Biochemist: The target is a DUF4142 domain-containing protein from Streptosporangiaceae.

Target sequence: MSPRVPFAEVTTAAAIVLPVLAGGSPAAARLDASERDRTFLIQAHQDDLGGIAAGKLARDRGQDPDVRSIGSTMVADHSELDTVVKSTANALGVSLPSEPSAEQKAGRDRLNGLSGTTFDRAWVEAMIQDHHTALELGAREVQQGSSKQVKDLARSSAPVIRNHLNRLLQAQRRLNAAG

Starting minibinder: RKLSRKTLRRRKIRRRILDEIMDQIDDLFDKAQEKFKKRKKKDDDDDDDDDDDDDDDDEEDDKVWAKILKLQPEYTKLQRENLELEEEEEEEEE

Backbone model:
């Protein structure tokens, strides 16, 4: 084994090493997504499913026009983000859950019991917290992830999530001032 | 539902502090996004890709993301605490 050729493949000259390379299952398994990358993909997918459901709820039931408009934007944007999350997870062999988390479902059920301005304020507050959590998830992936593809997905998702968050904060100020 | 003037002023001060922290976080995300766009554009244009070492600067990108990772959770915690205080203030208005 020449120390000069770590991955350079000229080490294939080490025919003795060929069986190890051909059977290098442990090394190939280590090149898959890291635990951080898997956590990001799983949680981002559930956030997108939850964001689509929450967006539909606001689009259809929000009293405030900005709440309805933000909801519509969230449906479209989280659908687009989720397409890339699913494609990335598939490329890396990461299985994704089929439903939002139990906590996300419980949050939606609580919002379903509300109407009017009470719905608008509770929805905006919940979505602000969700989007802060999503930005933290992405930042952790960029700093601690292993896969360039997953890190770049986190980087490209951040401005979309920030745009939602900024609009939600503006709506919250307006709703609180009116009340 | 009607809060005293003193309570409203304290609430307004807390909200202003939170807004200033969020503005700092927004500036950091803008920096990070500009660097990401420049890197993607460079990768597309000229594929003279020496790649390996040129994540150039990268130390700066890492510093920006490290600040985001520090500030965003702190903002989230402070916002939760502020919401709890606002709830307590409304309960005391009886």

Structural biologist: Every structure and binding outcome here is a computed prediction, not a measurement.

Biochemist: The first design is D19→Y + F36→Q + L69→W. Binder D19 forms a salt bridge with target R173, F36 rests on target D152, R155 and S156, and L69 on A139, R140 and Q143. Does binding improve over the start?

Structural biologist: No, predicted binding falls sharply, and no reliable binding arrangement emerges. A charge pair goes and both helices' packing is altered at once, so no single mutation can be blamed. The start remains the running best.

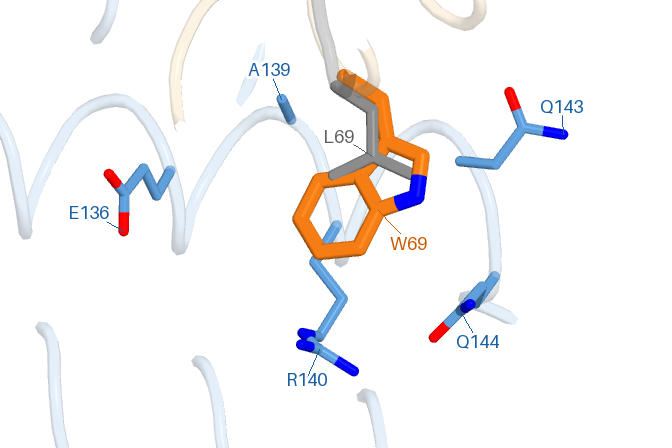
L69→W near target A139, R140 and Q143, with the old side chain gray, the new one orange and target residues blue. The close-ups each come from a single predicted structure, whose polar contacts are dashed; the text follows the consensus of the predictions, so the two can differ.

Biochemist: Rate A66→T + Q72→L. On the second helix, A66 grazes target Q143, while Q72 hydrogen-bonds to H132 and lies against L135 and E136.

Structural biologist: Beneficial, the prediction says, and this becomes the running best. T66 still only grazes Q143. L72 gives up the hydrogen bond but keeps the packing, and binder Q79 gains a bond to target Q129. Leucine plausibly suits the nonpolar L135, though neither mutation is tested alone.

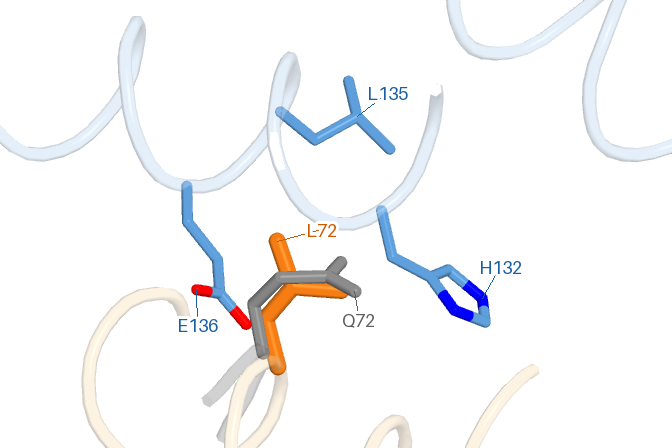
Q72→L beside target H132, L135 and E136.

Biochemist: Would you expect D26→M + I68→L to destabilise the complex? D26 pairs with target R162, and I68 brushes A139.

Structural biologist: No, predicted stability stays about the same, so neither is kept. M26 lies along R162, L165 and N166, and binder M22 reaches target L165 and L169, while L68 makes no lasting contact. The added packing may simply offset the lost salt bridge and binder Q79's lost hydrogen bond.

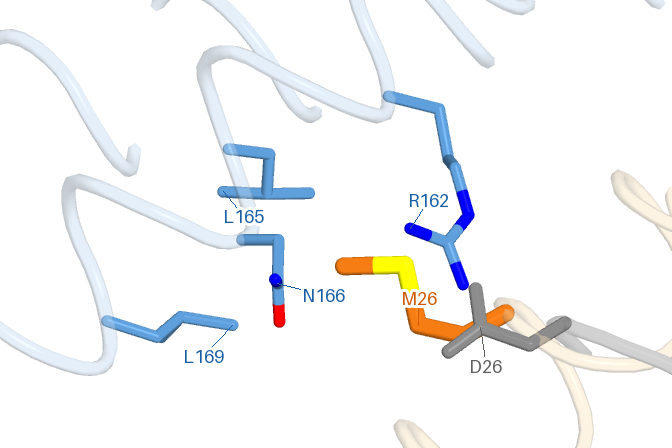
D26→M among target R162, L165, N166 and L169.

Biochemist: Against the running best, does D30→E + L72→F improve binding? D30 also pairs with target R162, and L72 sits on L135 and E136.

Structural biologist: No, predicted binding declines, and both are dropped. E30 preserves the salt bridge. F72 touches H132 and L135 but leaves E136, and binder Q79 loses its bond to Q129. The ring may be too bulky here, although the longer acid could also contribute.

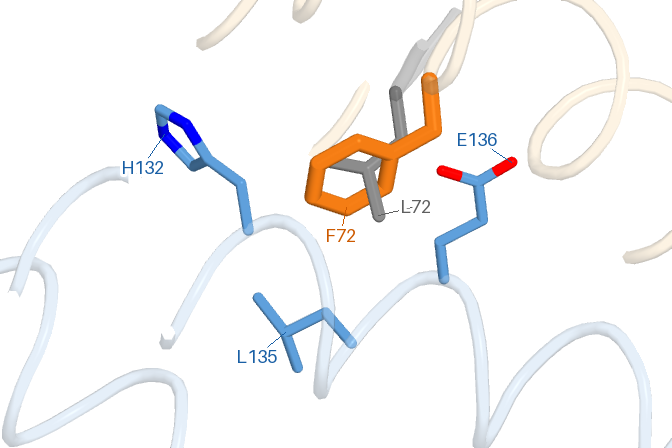
L72→F next to target H132, L135 and E136.

Biochemist: How do you rate W65→F + L72→A + T76→S? W65 covers target A139 and V142, L72 meets L135 and E136, and T76 packs against H132 and hydrogen-bonds to E136.

Structural biologist: Very harmful in the model, so the running best stands. The binder docks differently, with F65 on target N90, S76 on target E80 and A72 just grazing target T83. Shrinking these side chains together probably removes too much of the surface that positions the second helix.

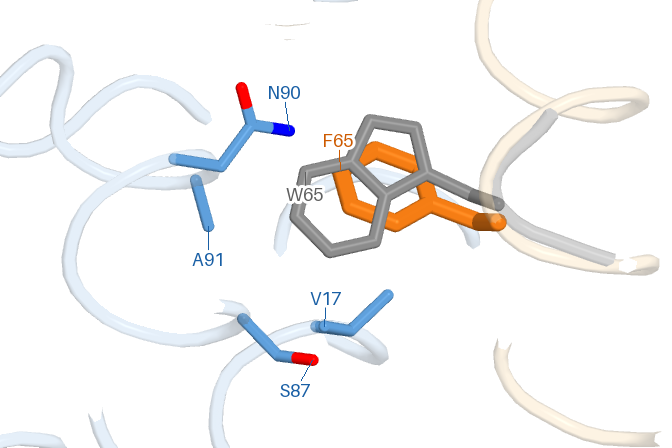
W65→F with target V17, S87, N90 and A91, the old binder overlaid on the new pose.

Biochemist: Would D19→H + F36→L + D62→N destabilise the complex? D19 pairs with target R173, F36 covers D152, R155 and S156, and D62 skims Q143.

Structural biologist: No, stability is expected to hold level, and none is carried forward. H19 lets go of R173, L36 keeps the same neighbours, and N62 hydrogen-bonds to Q143. The binder shifts, its R39 gaining a salt bridge to target D152 as its D30 loses one to R162, so the changes may cancel.

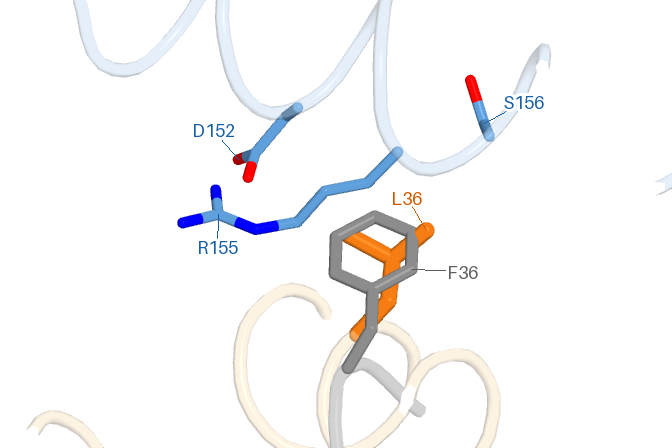
F36→L against target D152, R155 and S156.

Biochemist: Does D26→N + D61→E bind better than the running best? D26 has its salt bridge to target R162, while D61 hardly reaches R155.

Structural biologist: Yes, predicted binding improves, making this the running best. N26 hydrogen-bonds to both R162 and N166, E61 forms a salt bridge with R155, and binder R15 settles against target R173. Glutamate's extra reach and the amide's ability to donate and accept hydrogen bonds could both help.

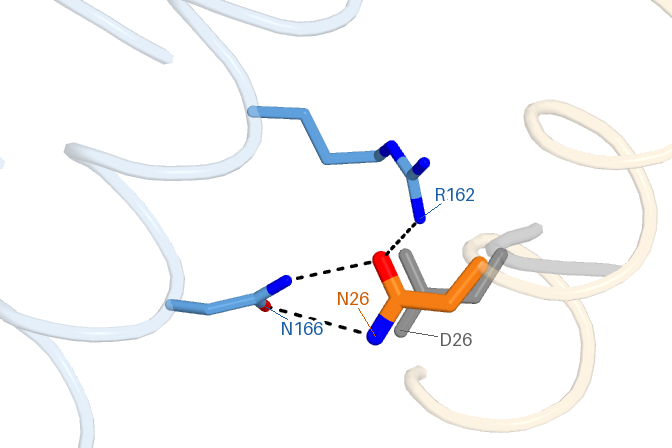
D26→N with target R162 and N166.

Biochemist: Rate D43→E + W65→Y + T76→R. D43 has no regular partner, W65 lies over target A139, V142 and Q143, and T76 packs against and hydrogen-bonds to H132.

Structural biologist: Beneficial by prediction, and all three join the running best. E43 pairs with K148, despite the acidic D152 nearby, and Y65 covers the same patch as tryptophan. R76 stays on H132, hydrogen-bonds to Q129 and T133, and forms a salt bridge with E136. Longer charged side chains reaching opposite charges are a plausible explanation, but the credit cannot be divided.

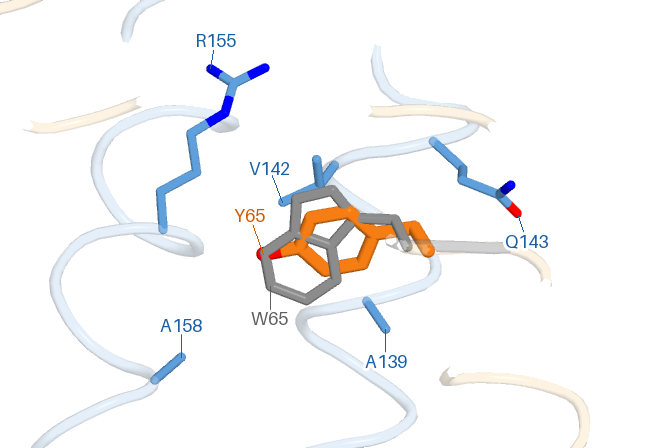
W65→Y near target A139, V142, Q143 and R155.

Biochemist: Would you expect D19→Y + D62→S to destabilise the complex? D19 still pairs with target R173, and D62 now hydrogen-bonds to Q143.

Structural biologist: Yes, the modelled complex is less stable, so both are discarded. S62 keeps the bonds to Q143. Y19 merely leans on R173, and binder R15 stops packing there. Disturbing that site may be the cost, but histidine lost the same salt bridge without an overall decline, so charge is unlikely to be the whole story.

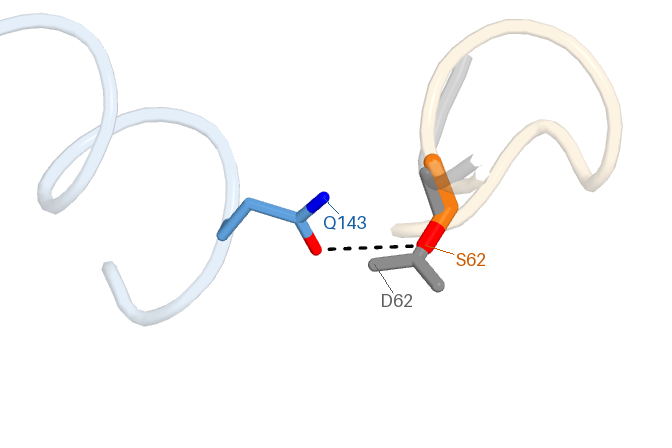
D62→S beside target Q143.

Biochemist: Is binding improved by D30→E + Q33→F? D30 pairs with target R162, and Q33 rests on P159.

Structural biologist: No, predicted binding is on a par, and the running best stays. E30 and F33 keep those same partners, so the ring apparently adds little. Glutamate being tolerated here also hints that F72 was behind the earlier decline.

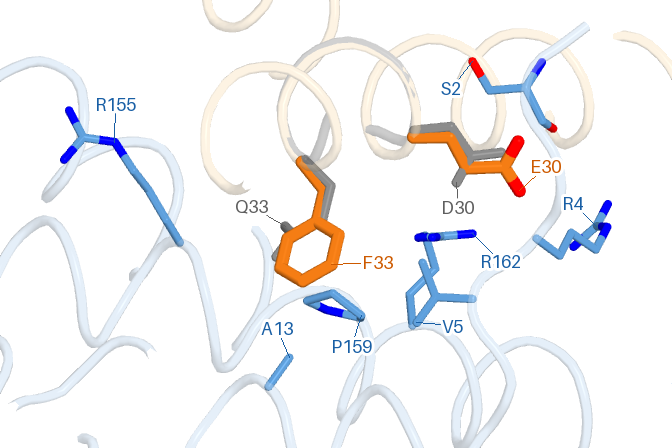
Q33→F and D30→E with target R155, P159 and R162, the old binder overlaid on the new pose.

Biochemist: How would you rate D54→Q + Q79→D? D54 has no persistent target contact, while Q79 hydrogen-bonds to target E125, Q129 and Q172.

Structural biologist: Neutral in the model, and not adopted. Q54 stays off the interface, and the shorter D79 only brushes L169 and Q172. Those hydrogen bonds seem dispensable, perhaps because water can satisfy the same groups.

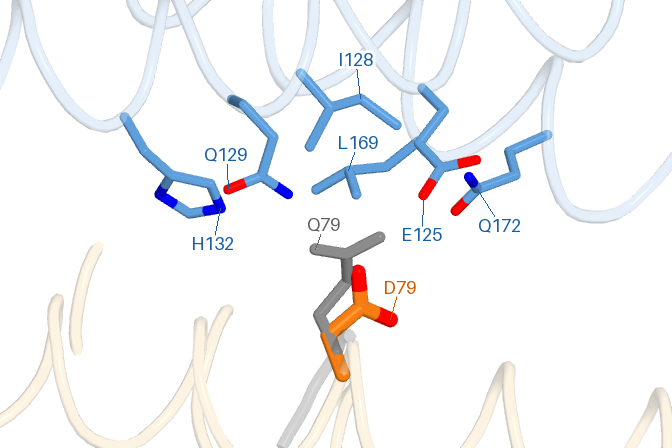
Q79→D near target E125, Q129, L169 and Q172.

Biochemist: Would L72→V + E90→D weaken the complex? L72 touches target L135 and E136, and E90 forms a salt bridge with R121.

Structural biologist: No, computed stability is about unchanged, and we keep the running best. V72 touches only E136, and D90 no longer holds R121. Binder F29 picks up target L135, which may compensate, and the salt bridge at the edge appears to matter little.

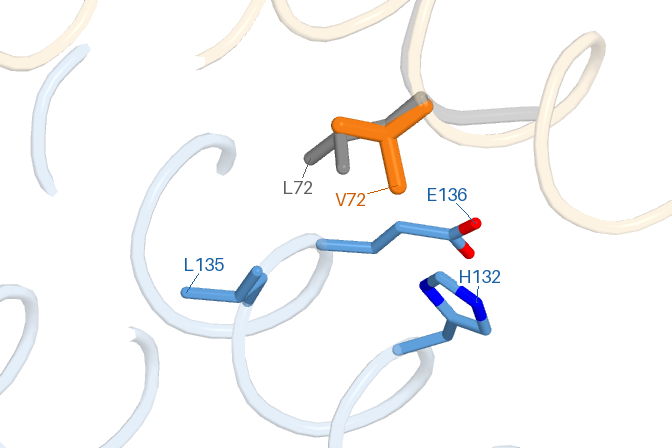
L72→V by target H132, L135 and E136.

Biochemist: Does Y65→W + L83→E improve on the running best? Y65 covers target A139, V142 and Q143, and L83 lies against E125 and Q172.

Structural biologist: No, binding is predicted to be similar, so neither stays. W65 covers the same residues, suggesting either ring serves. E83 gains a hydrogen bond to Q172 but sits near the like-charged E125, possibly an even trade.

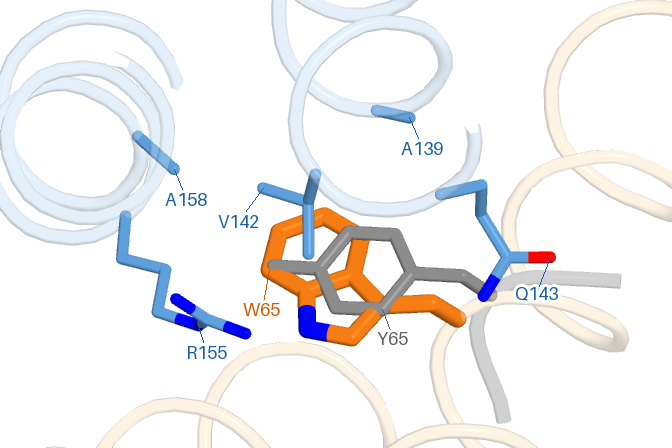
Y65→W with target A139, V142, Q143 and R155.

Biochemist: Rate F29→Y + E61→D. F29 packs against target A158 and R162, while E61 touches V142 and pairs with R155.

Structural biologist: Most likely neutral, by prediction, and not retained. Both replacements keep their partners, and the added hydroxyl finds no new one. Aspartate reaches R155 in this setting, so glutamate's length does not look essential.

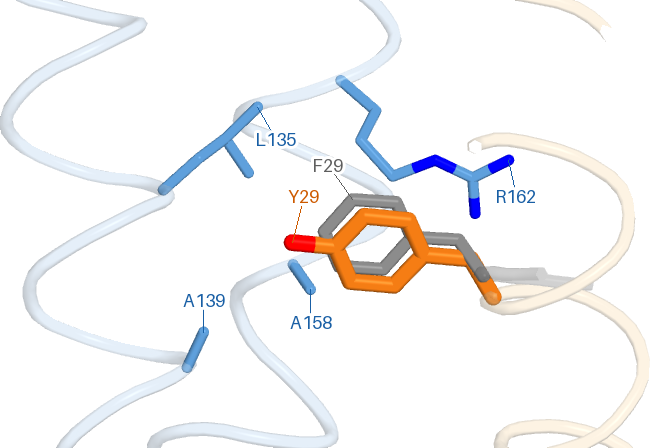
F29→Y among target L135, A139, A158 and R162.

Biochemist: Would D30→Q + R39→Q destabilise the complex? D30 pairs with target R162, and R39 sits near the similarly positive R155.

Structural biologist: No, modelled stability holds, and the running best is unchanged. Neither glutamine keeps a regular contact. Removing an attraction and a repulsion together may balance out, or both may be weak.

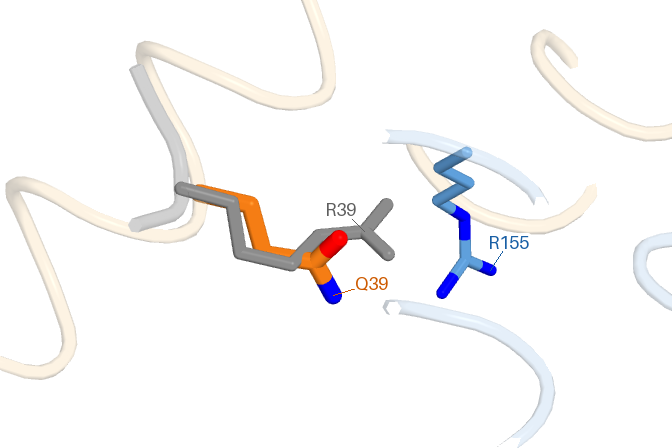
R39→Q near target R155.

Biochemist: Does D62→W + Y65→R give better binding? D62 hydrogen-bonds to target Q143, and Y65 spans A139, V142 and Q143.

Structural biologist: No, the prediction is level, and both are set aside. W62 keeps a backbone hydrogen bond and packs against Q143. R65 spans the same patch despite approaching the positive R155, so its long hydrocarbon stem may stand in for a ring.

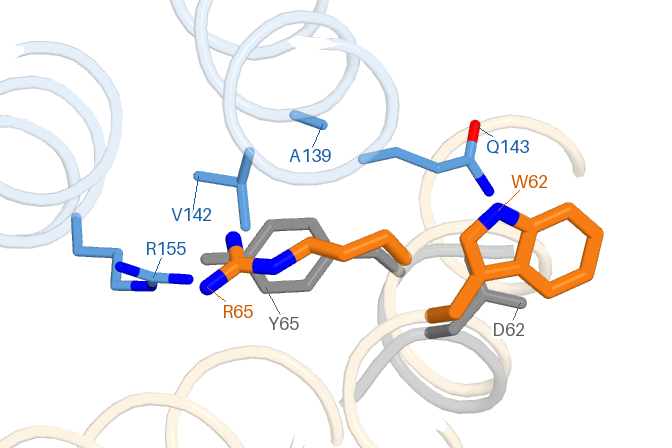
Y65→R and D62→W with target A139, V142, Q143 and R155.

Biochemist: What is your rating of R15→M + L83→I? R15 lies against target R173, sharing its charge but making a backbone hydrogen bond, and L83 touches E125 and Q172.

Structural biologist: Neutral, as computed, so we pass over them. M15 still packs against R173, shedding both repulsion and hydrogen bond, which may cancel. I83 touches only Q172, at no evident cost.

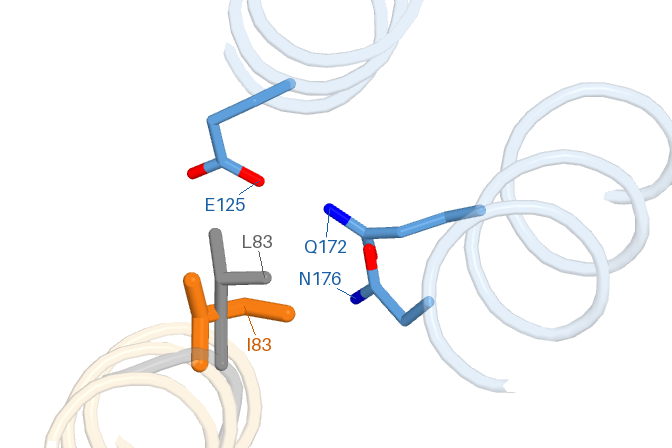
L83→I beside target E125, Q172 and N176.

Biochemist: Would you expect Q33→E + K35→V + D54→Q to destabilise the complex? Q33 rests on target P159, and the other two have no lasting target contact.

Structural biologist: No, predicted stability stays much the same, and none is kept. V35 and Q54 remain off the interface. E33 keeps P159 and adds a salt bridge to R162, perhaps redundant because binder D30 already pairs with it.

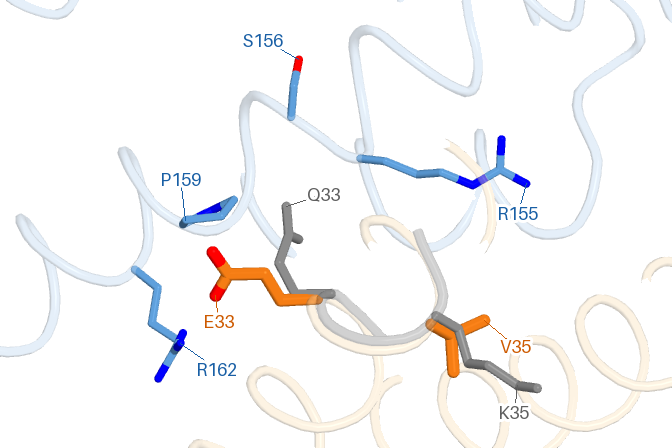
Q33→E and K35→V with target R155, S156, P159 and R162.

Biochemist: Which design is best overall, and what does this target want?

Structural biologist: The best carries D26→N + D43→E + D61→E + W65→Y + A66→T + Q72→L + T76→R. It has a confidently modelled interface and is predicted to bind far better than the start.

Final sequence: RKLSRKTLRRRKIRRRILDEIMDQINDLFDKAQEKFKKRKKKEDDDDDDDDDDDDDDDEEEDKVYTKILKLLPEYRKLQRENLELEEEEEEEEE

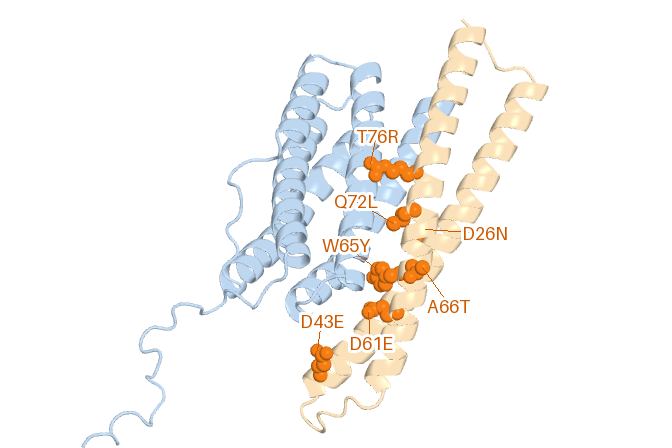
The final complex, with the target pale blue, the binder pale orange and side chains that differ from the start as orange spheres.

Structural biologist: The predictions favor two helices presenting nonpolar surface flanked by charged and polar partners. On the first, binder F29 meets target A158 and R162, and phenylalanine or leucine at 36 lies against D152, R155 and S156. The second favors a large side chain at 65 over A139 and V142, leucine at 69, and leucine or valine at 72 near L135 and E136.

Around that core, the favored design places acids at binder 19, 43 and 61, facing target R173, K148 and R155. It has asparagine at 26 for R162, and arginine at 76 for Q129, T133 and E136. These preferences come from combined mutations, so individual contributions remain uncertain. Binder positions 30, 33, 62, 79, 83 and 90 appear forgiving.

The predictions argue against shrinking 65, 72 and 76 together, or combining glutamine at 36 with tryptophan at 69 and tyrosine at 19. Tyrosine at 19 and phenylalanine at 72 appear only in designs predicted to bind worse, so both are best avoided.